Client: The target is a STAS domain-containing protein from Planctomycetales.

Target sequence: MSSADEQLKIYAVGKRTVLGFGGQEILGQTSVAEYRDHLLSLIEEHAAETVAFDLSGIAVIPSGMLGLLASLREHDVAVELFNLSDDIREVLAITRLDELLKVCDGPALAESDGEPSSGTDS

Starting nanobody, numbered sequentially along the chain: QVQLQESGGGLVQAGGSLRLSCAASGSISNILMMGWYRQAPGKQRELVAAIFENGFTFYANSVKGRFTISRDNAANTVYLQMNSLKPEDTAVYYCNVNRVLSANKVYSYWGQGTQVTVSS

A model of the two together, with the target as the first chain:
């Protein structure tokens, strides 16, 4: 049982796969390799072309995680980041990682042109 | 304080090769990433290649397969091997080092730049 499986929350799967941390801080004890293996498995399983990360409630991104997110671009996967704190946004701007990782406004889980839910799926 | 010394630029014919070096000295602990940027006249500075503390690398699409970034940790030096150079690679190349200081605080250090000119 991988602790990355417990830390990463899957909000949507498919060509656009949406993940998050459920508002929990990213634990430094979970290795980058565990996150990488889990992310690559999800990407392959669902033929993801975009991976979106909901960073609600995250104050600190470990430096190893920034490298991991950037490395996903080497697998022909676009990376989108949502709900960044001001501090994380500043780190991405200073490092210019916002040129590799698309910083997005709006909700991470935006249902594209699909049938609108009337709230019955809760 | 981090000091960066770039070398290896110059004039080369299309199809040729150059190897850029950037030696970092000073307070060089806690490096998040090291990389190379370039800026052609009238254009914005763009990322060419980066190498992260965990060994992951990134390359701009325009240089994939032609450029290789590498790092010598003992010498605190980052290299950019540039093969199959094209006139559109002509630019000033800047070394960049980003350090993590604390609590999502990162400081970015830049070299003075080295000119690369690729003639047809």
């Amino acid at each position: 049982m991988s602790s990355a499986d417990e830390q990463l929350k899957i909000y949507a799967v498919g060509k656009r796969t949406v993940l998050g941390f459920g508002g929990q801080e990213i634990l430094g004890q979970t290795s980058v390799a565990e996150y990488r293996d889990h992310l690559l498995s999800l990407i392959e399983e669902h033929a993801a072309e975009t991976v979106a990360f909901d960073l609600s409630g995250i104050a600190v991104i470990p430096s190893g995680m920034l490298g991991l997110l950037a490395s996903l671009r080497e697998h022909d996967v676009a990376v989108e980041l949502f709900n960044l704190s001001d501090d994380i946004r500043e780190v991405l701007a200073i490092t210019r990682l916002d040129e590799l990782l698309k910083v997005c406004d709006g909700p991470a889980l935006a249902e594209s042109d699909g049938e609108p839910s009337s709230g019955t799926d809760s | 304080q981090v000091q960066l010394q770039e070398s290896g630029g110059g004039l080369v014919q299309a199809g040729g090769s150059l190897r850029l070096s950037c030696a970092a000295s000073g307070s060089i602990s806690n490096i998040l990433m090291m990389g190379w940027y370039r800026q052609a006249p009238g254009k914005q500075r763009e990322l060419v290649a980066a190498i992260f503390e965990n060994g992951f690398t990134f390359y701009a699409n325009s240089v994939k397969g032609r450029f290789t970034i590498s790092r010598d940790n003992a010498a605190n030096t980052v290299y950019l091997q540039m093969n199959s150079l094209k006139p559109e690679d002509t630019a000033v190349y800047y070394c960049n080092v980003n350090r993590v200081l604390s609590a999502n605080k990162v400081y970015s250090y830049w070299g003075q730049g080295t000119q690369v000119t690729v003639s047809s």

Consultant: Every structure and every effect on binding described here comes from computation, with no experimental measurement behind it.

Client: The first design makes the edit N104T in the nanobody's CDR3. What happens?

Consultant: Predicted binding is essentially unchanged. N104 hydrogen bonds to the backbone of target A59 and rests against V60, D87 and V91, while the shorter threonine keeps no consistent contact. Giving these up costs little, which suggests they contribute little overall. The starting nanobody remains the running best.

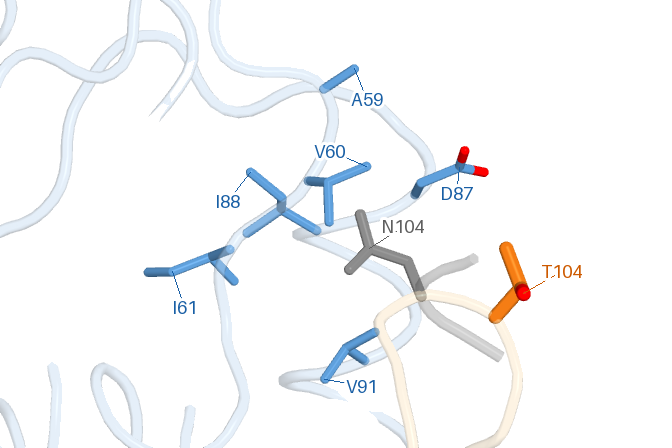
N104T near target A59, V60, D87 and V91, with the old side chain gray, the new one orange and target residues blue. Throughout, dashed lines are the polar contacts of just the one model drawn; the description keeps to bonds found in a majority of the models.

Client: What about N104T together with L32F and M33L in CDR1?

Consultant: The predicted effect is positive, and this design becomes the running best. Binder L32 touches target S63 and L66, whereas the larger phenylalanine lies against S63 and T95. L33 meets target L97 as the methionine does, and T104 now touches D87. Since N104T alone is neutral, the CDR1 pair plausibly supplies the gain through a better hydrophobic fit, but neither edit can be credited individually.

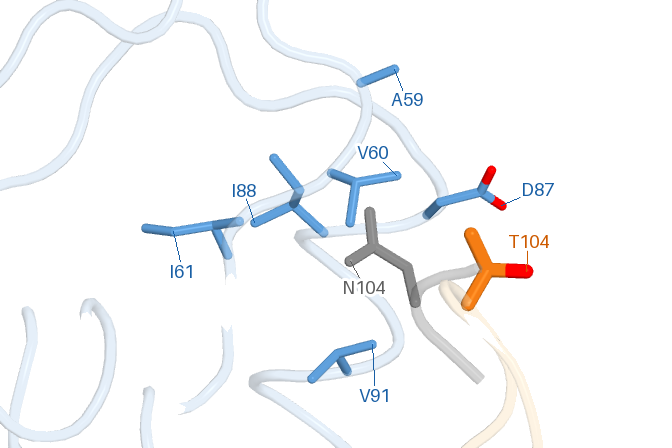
N104T, with target A59, V60, D87 and V91 among the surrounding residues.

Client: How do E53S, T57K and F58Y in CDR2 fare?

Consultant: They are expected to reduce affinity sharply, and the complex can no longer be modelled reliably. In the running best, E53 hydrogen bonds to target S63, T57 grazes E74, and F58 lies against R73 and L100. Serine may be too short to keep that hydrogen bond, while the other edits add a positive charge and a hydroxyl near R73. This design cannot separate those effects, and none of the edits is kept.

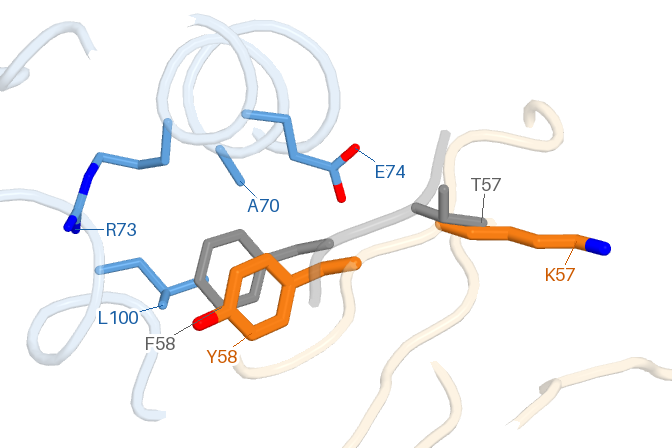
F58Y and T57K beside target A70, R73, E74 and L100.

Client: And V106I in CDR3?

Consultant: That is predicted to diminish binding severely, leaving no dependable binding arrangement. Binder V106 nestles against V91 and I94 on a target helix. Isoleucine is similarly hydrophobic and only one carbon larger, so I infer a tight fit with little spare room. Valine stays.

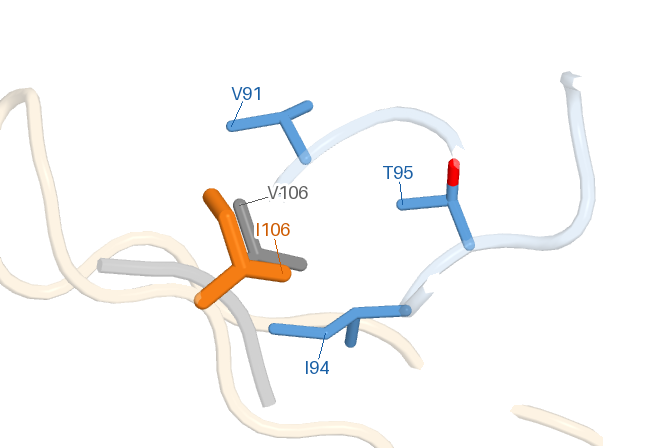
V106I against target V91, I94 and T95.

Client: What does A103L do in the same loop?

Consultant: It is expected to make no real difference. Both alanine and leucine touch V60 in a target loop, and the extra bulk finds no new partner. This spot seems to have room for a larger side chain without rewarding it, so the running best keeps alanine.

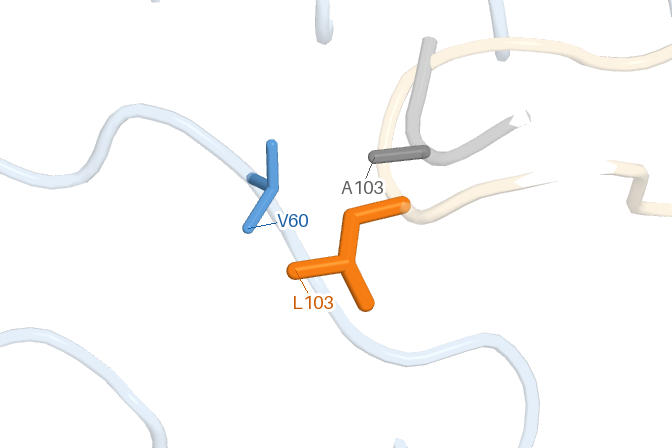
A103L next to target V60.

Client: How about N98H, also in CDR3?

Consultant: The predicted effect is strongly negative. Binder N98 sits against target T95, and with histidine the nanobody's placement becomes uncertain. Both side chains are polar, but the ring is bulkier and presents its hydrogen-bonding atoms differently, which may not suit the space beside T95. The edit is dropped.

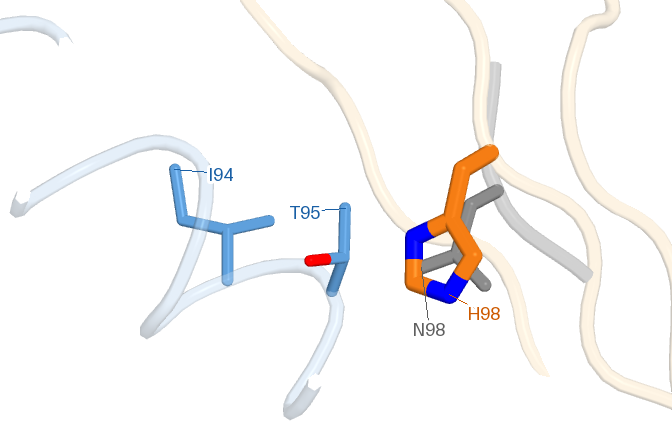
N98H near target I94 and T95.

Client: And N98G at that position?

Consultant: Glycine is also expected to hurt badly, with no trustworthy model of the complex. It removes the side chain that meets target T95 and makes the backbone more flexible. Crowding therefore cannot explain both results. Asparagine's particular size and polarity may support the contact or the shape of CDR3, and it stays.

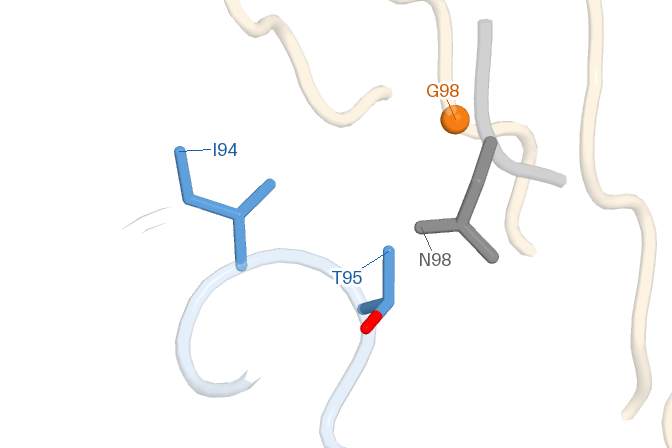
N98G near target I94 and T95.

Client: Back in CDR2, what comes of F56R?

Consultant: A large loss of affinity is predicted, and the nanobody finds no convincing position on the target. F56 lies among target V32, R36, G67, L68 and S71, where the lack of a side chain on G67 lets a flat ring approach the helix closely. Arginine replaces that ring with a flexible, charged chain near the positive R36, which probably spoils both packing and electrostatics. The running best stands.

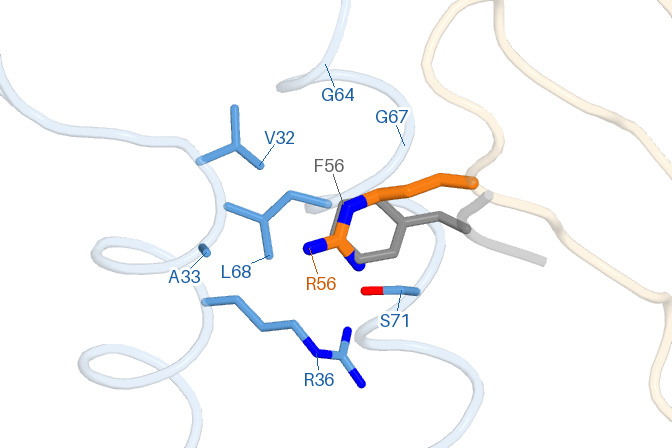
F56R among target V32, R36, G67, L68 and S71.

Client: Suppose the design combines N54F and F56H in CDR2 with Y107R in CDR3?

Consultant: That combination is predicted to diminish binding, so it is set aside. Binder position 54 only brushes target G64 with either side chain, and neither tyrosine nor arginine at 107 makes a lasting contact. The visible change is at 56, where histidine keeps S71 but loses V32, R36, G67 and L68. A smaller, more polar ring filling that site poorly is a likely cause, although the other edits may contribute.

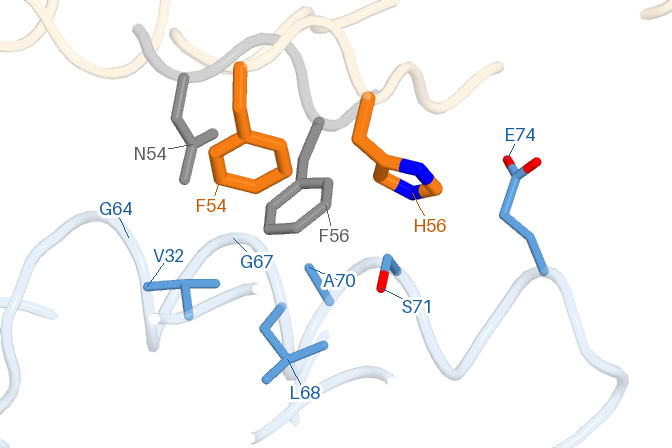
F56H and N54F with target V32, G64, G67, L68 and S71.

Client: What is the prediction for F52V, N54D and Y107S?

Consultant: Together they are expected to hurt greatly, and no reliable complex emerges. Binder F52 in CDR2 covers target L66, G67, A70 and L97, a hydrophobic patch that valine is probably too small to span. N54 only skims G64 and Y107 has no regular partner, so I suspect the missing ring most, without being able to isolate it. All three edits are discarded.

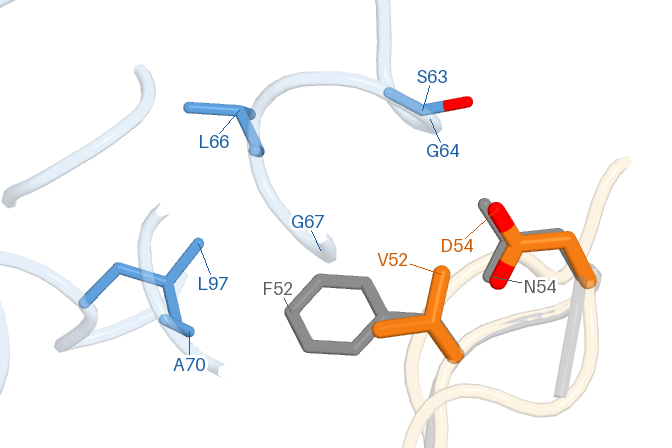
F52V and N54D, laid onto the earlier design's pose, near target G64, L66, G67, A70 and L97.

Client: And F52L with N98F and V106M?

Consultant: Here the predicted effect is heavily negative, again without a credible bound structure. The edits alter three contacts at once: F52 on the target patch around G67 and L97, N98 on T95, and V106 on V91 and I94. All the replacements are hydrophobic, so that property alone is apparently insufficient. Positions 98 and 106 are already sensitive to single edits, so this says little about leucine at 52. Nothing carries forward.

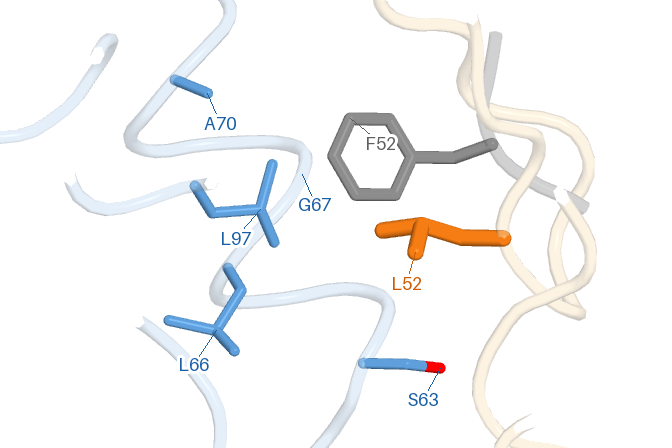
F52L facing target L66, G67, A70 and L97.

Client: What happens with N98R on its own?

Consultant: Arginine is expected to reduce affinity drastically, and the binding mode is left unresolved. It puts a long, positive side chain where asparagine meets target T95, close to R96. Repulsion may play a part, but the histidine and glycine results point to a broader need for asparagine's fit. The running best keeps N98.

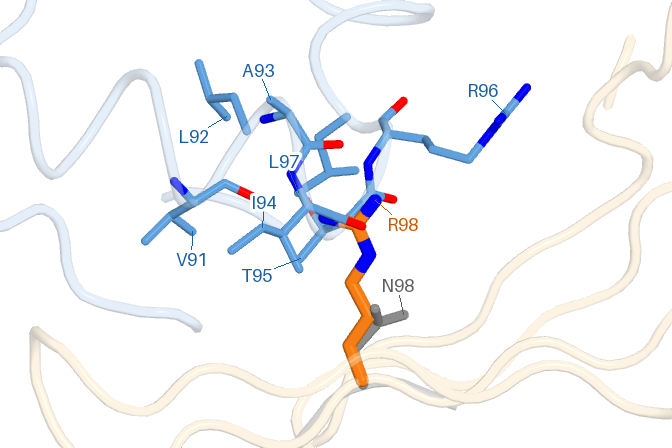
N98R, laid onto the earlier design's pose, near target I94, T95 and R96.

Client: How does Y107A do by itself?

Consultant: It is predicted to boost binding, making this design the running best. The tyrosine has no stable contact with the target, and alanine only grazes I94. Elsewhere, binder K105 gains a salt bridge to target E90, while binder F32 loses its contact with T95. The benefit appears indirect: removing the bulky ring may let CDR3 settle so that the opposite charges can pair.

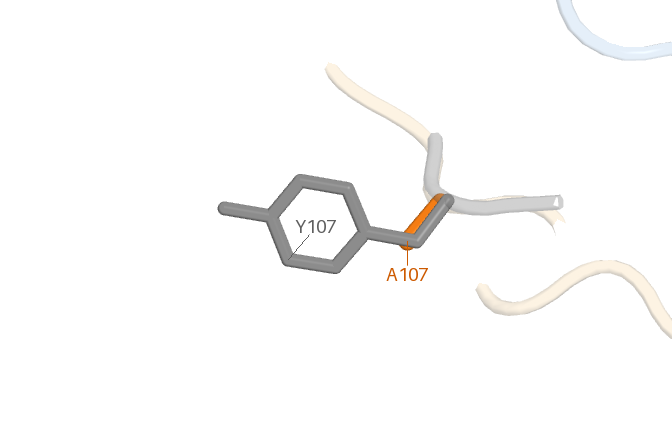
Y107A, with no target residue close enough to be drawn.

Client: What about N54D alone, on this running best?

Consultant: The predicted effect is neutral. Binder N54's faint contact with target G64 disappears with aspartate, and binder F32 regains T95. Position 54 seems peripheral enough to accept a negative charge, which strengthens the suspicion that F52V drives the loss in the earlier design containing both. The edit is not adopted.

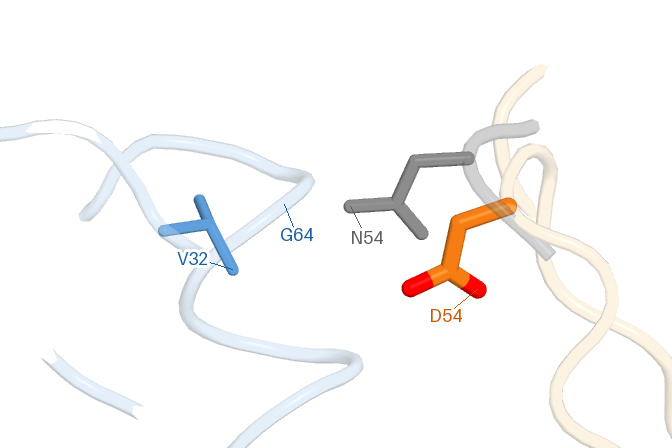
N54D near target V32 and G64.

Client: And Y59S in CDR2?

Consultant: Affinity is expected to stay about level. Binder Y59 hydrogen bonds to target E74 through its backbone, while serine leaves only a glancing contact there. Neither the ring nor that bond appears to matter much. The running best retains tyrosine.

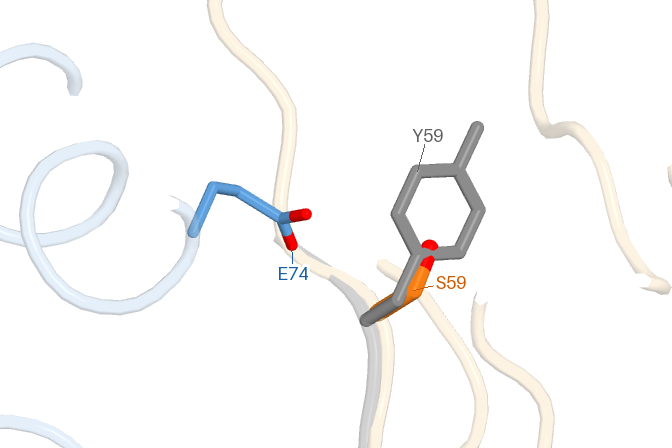
Y59S beside target E74.

Client: What does V100F in CDR3 bring?

Consultant: This edit is expected to enhance affinity, and it joins the running best. Binder V100 makes no persistent contact with the target, but the longer phenylalanine reaches S63, which binder F32 also touches. The ring probably helps by covering more of the target's surface beside an existing contact.

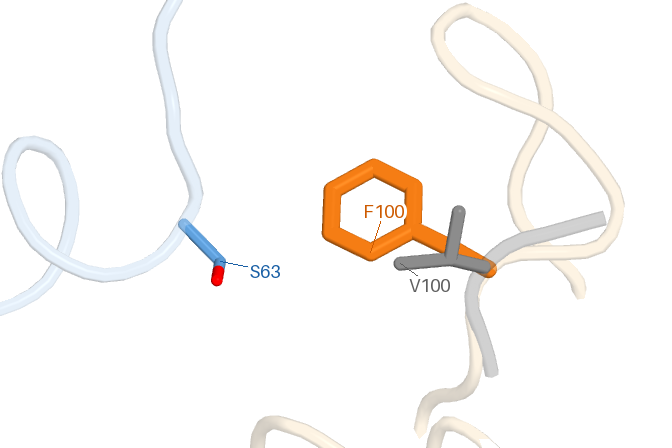
V100F next to target S63.

Client: How does F58Y fare as a single edit?

Consultant: It is predicted neither to help nor to hurt appreciably, so phenylalanine stays. Tyrosine lies against target R73 and L100 just as phenylalanine does, suggesting that the shared ring does the work and the hydroxyl adds little. The earlier loss with E53S, T57K and F58Y thus more likely comes from the other two edits or from the combination, though that design has a different background.

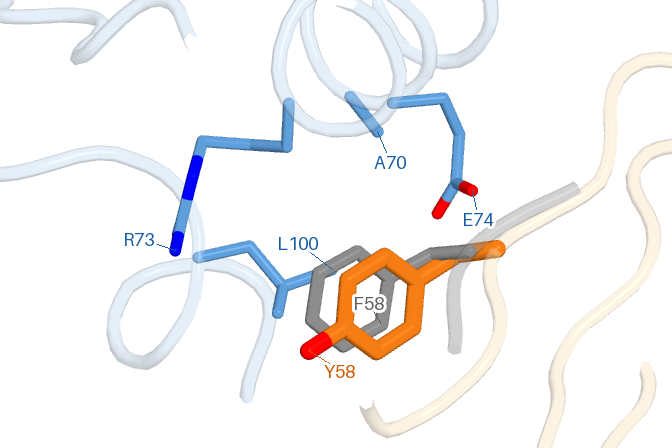
F58Y beside target A70, R73, E74 and L100.

Client: Which design is best overall?

Consultant: The one carrying L32F, M33L, V100F, N104T and Y107A. It is predicted to bind far better than the starting nanobody, and its interface is modelled with confidence.

Final sequence: QVQLQESGGGLVQAGGSLRLSCAASGSISNIFLMGWYRQAPGKQRELVAAIFENGFTFYANSVKGRFTISRDNAANTVYLQMNSLKPEDTAVYYCNVNRFLSATKVASYWGQGTQVTVSS

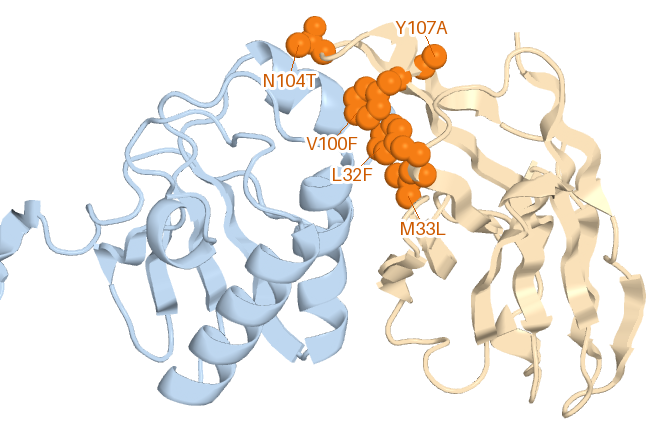
The whole final complex, with the target pale blue, the binder pale orange and the side chains that differ from the start as orange spheres.

Client: So what does this target want from a binder?

Consultant: The predictions favor close, largely hydrophobic packing on its helices. In CDR2, they favor F52 over target L66, G67, A70 and L97, F56 in the site between V32 and S71, and either phenylalanine or tyrosine at 58 against R73 and L100. In CDR1, the favored pair is F32 on target S63 and T95 with L33 on L97. The framework contributes too, with Y37 and W110 against target R96 and L47 against L100.

In CDR3, they favor exact fits: asparagine at 98 against target T95, and valine at 106 against V91, I94 and T95. An aromatic ring at 100 reaching target S63 is also preferred, as is alanine at 107, which accompanies the salt bridge from binder K105 to target E90.

Binder positions 54, 59, 103 and 104 tolerate the single edits tried, with no predicted gain. The predictions argue against replacing N98, enlarging V106 or putting a positive charge at 56, and more tentatively against shrinking the aromatic side chains at 52 and 56.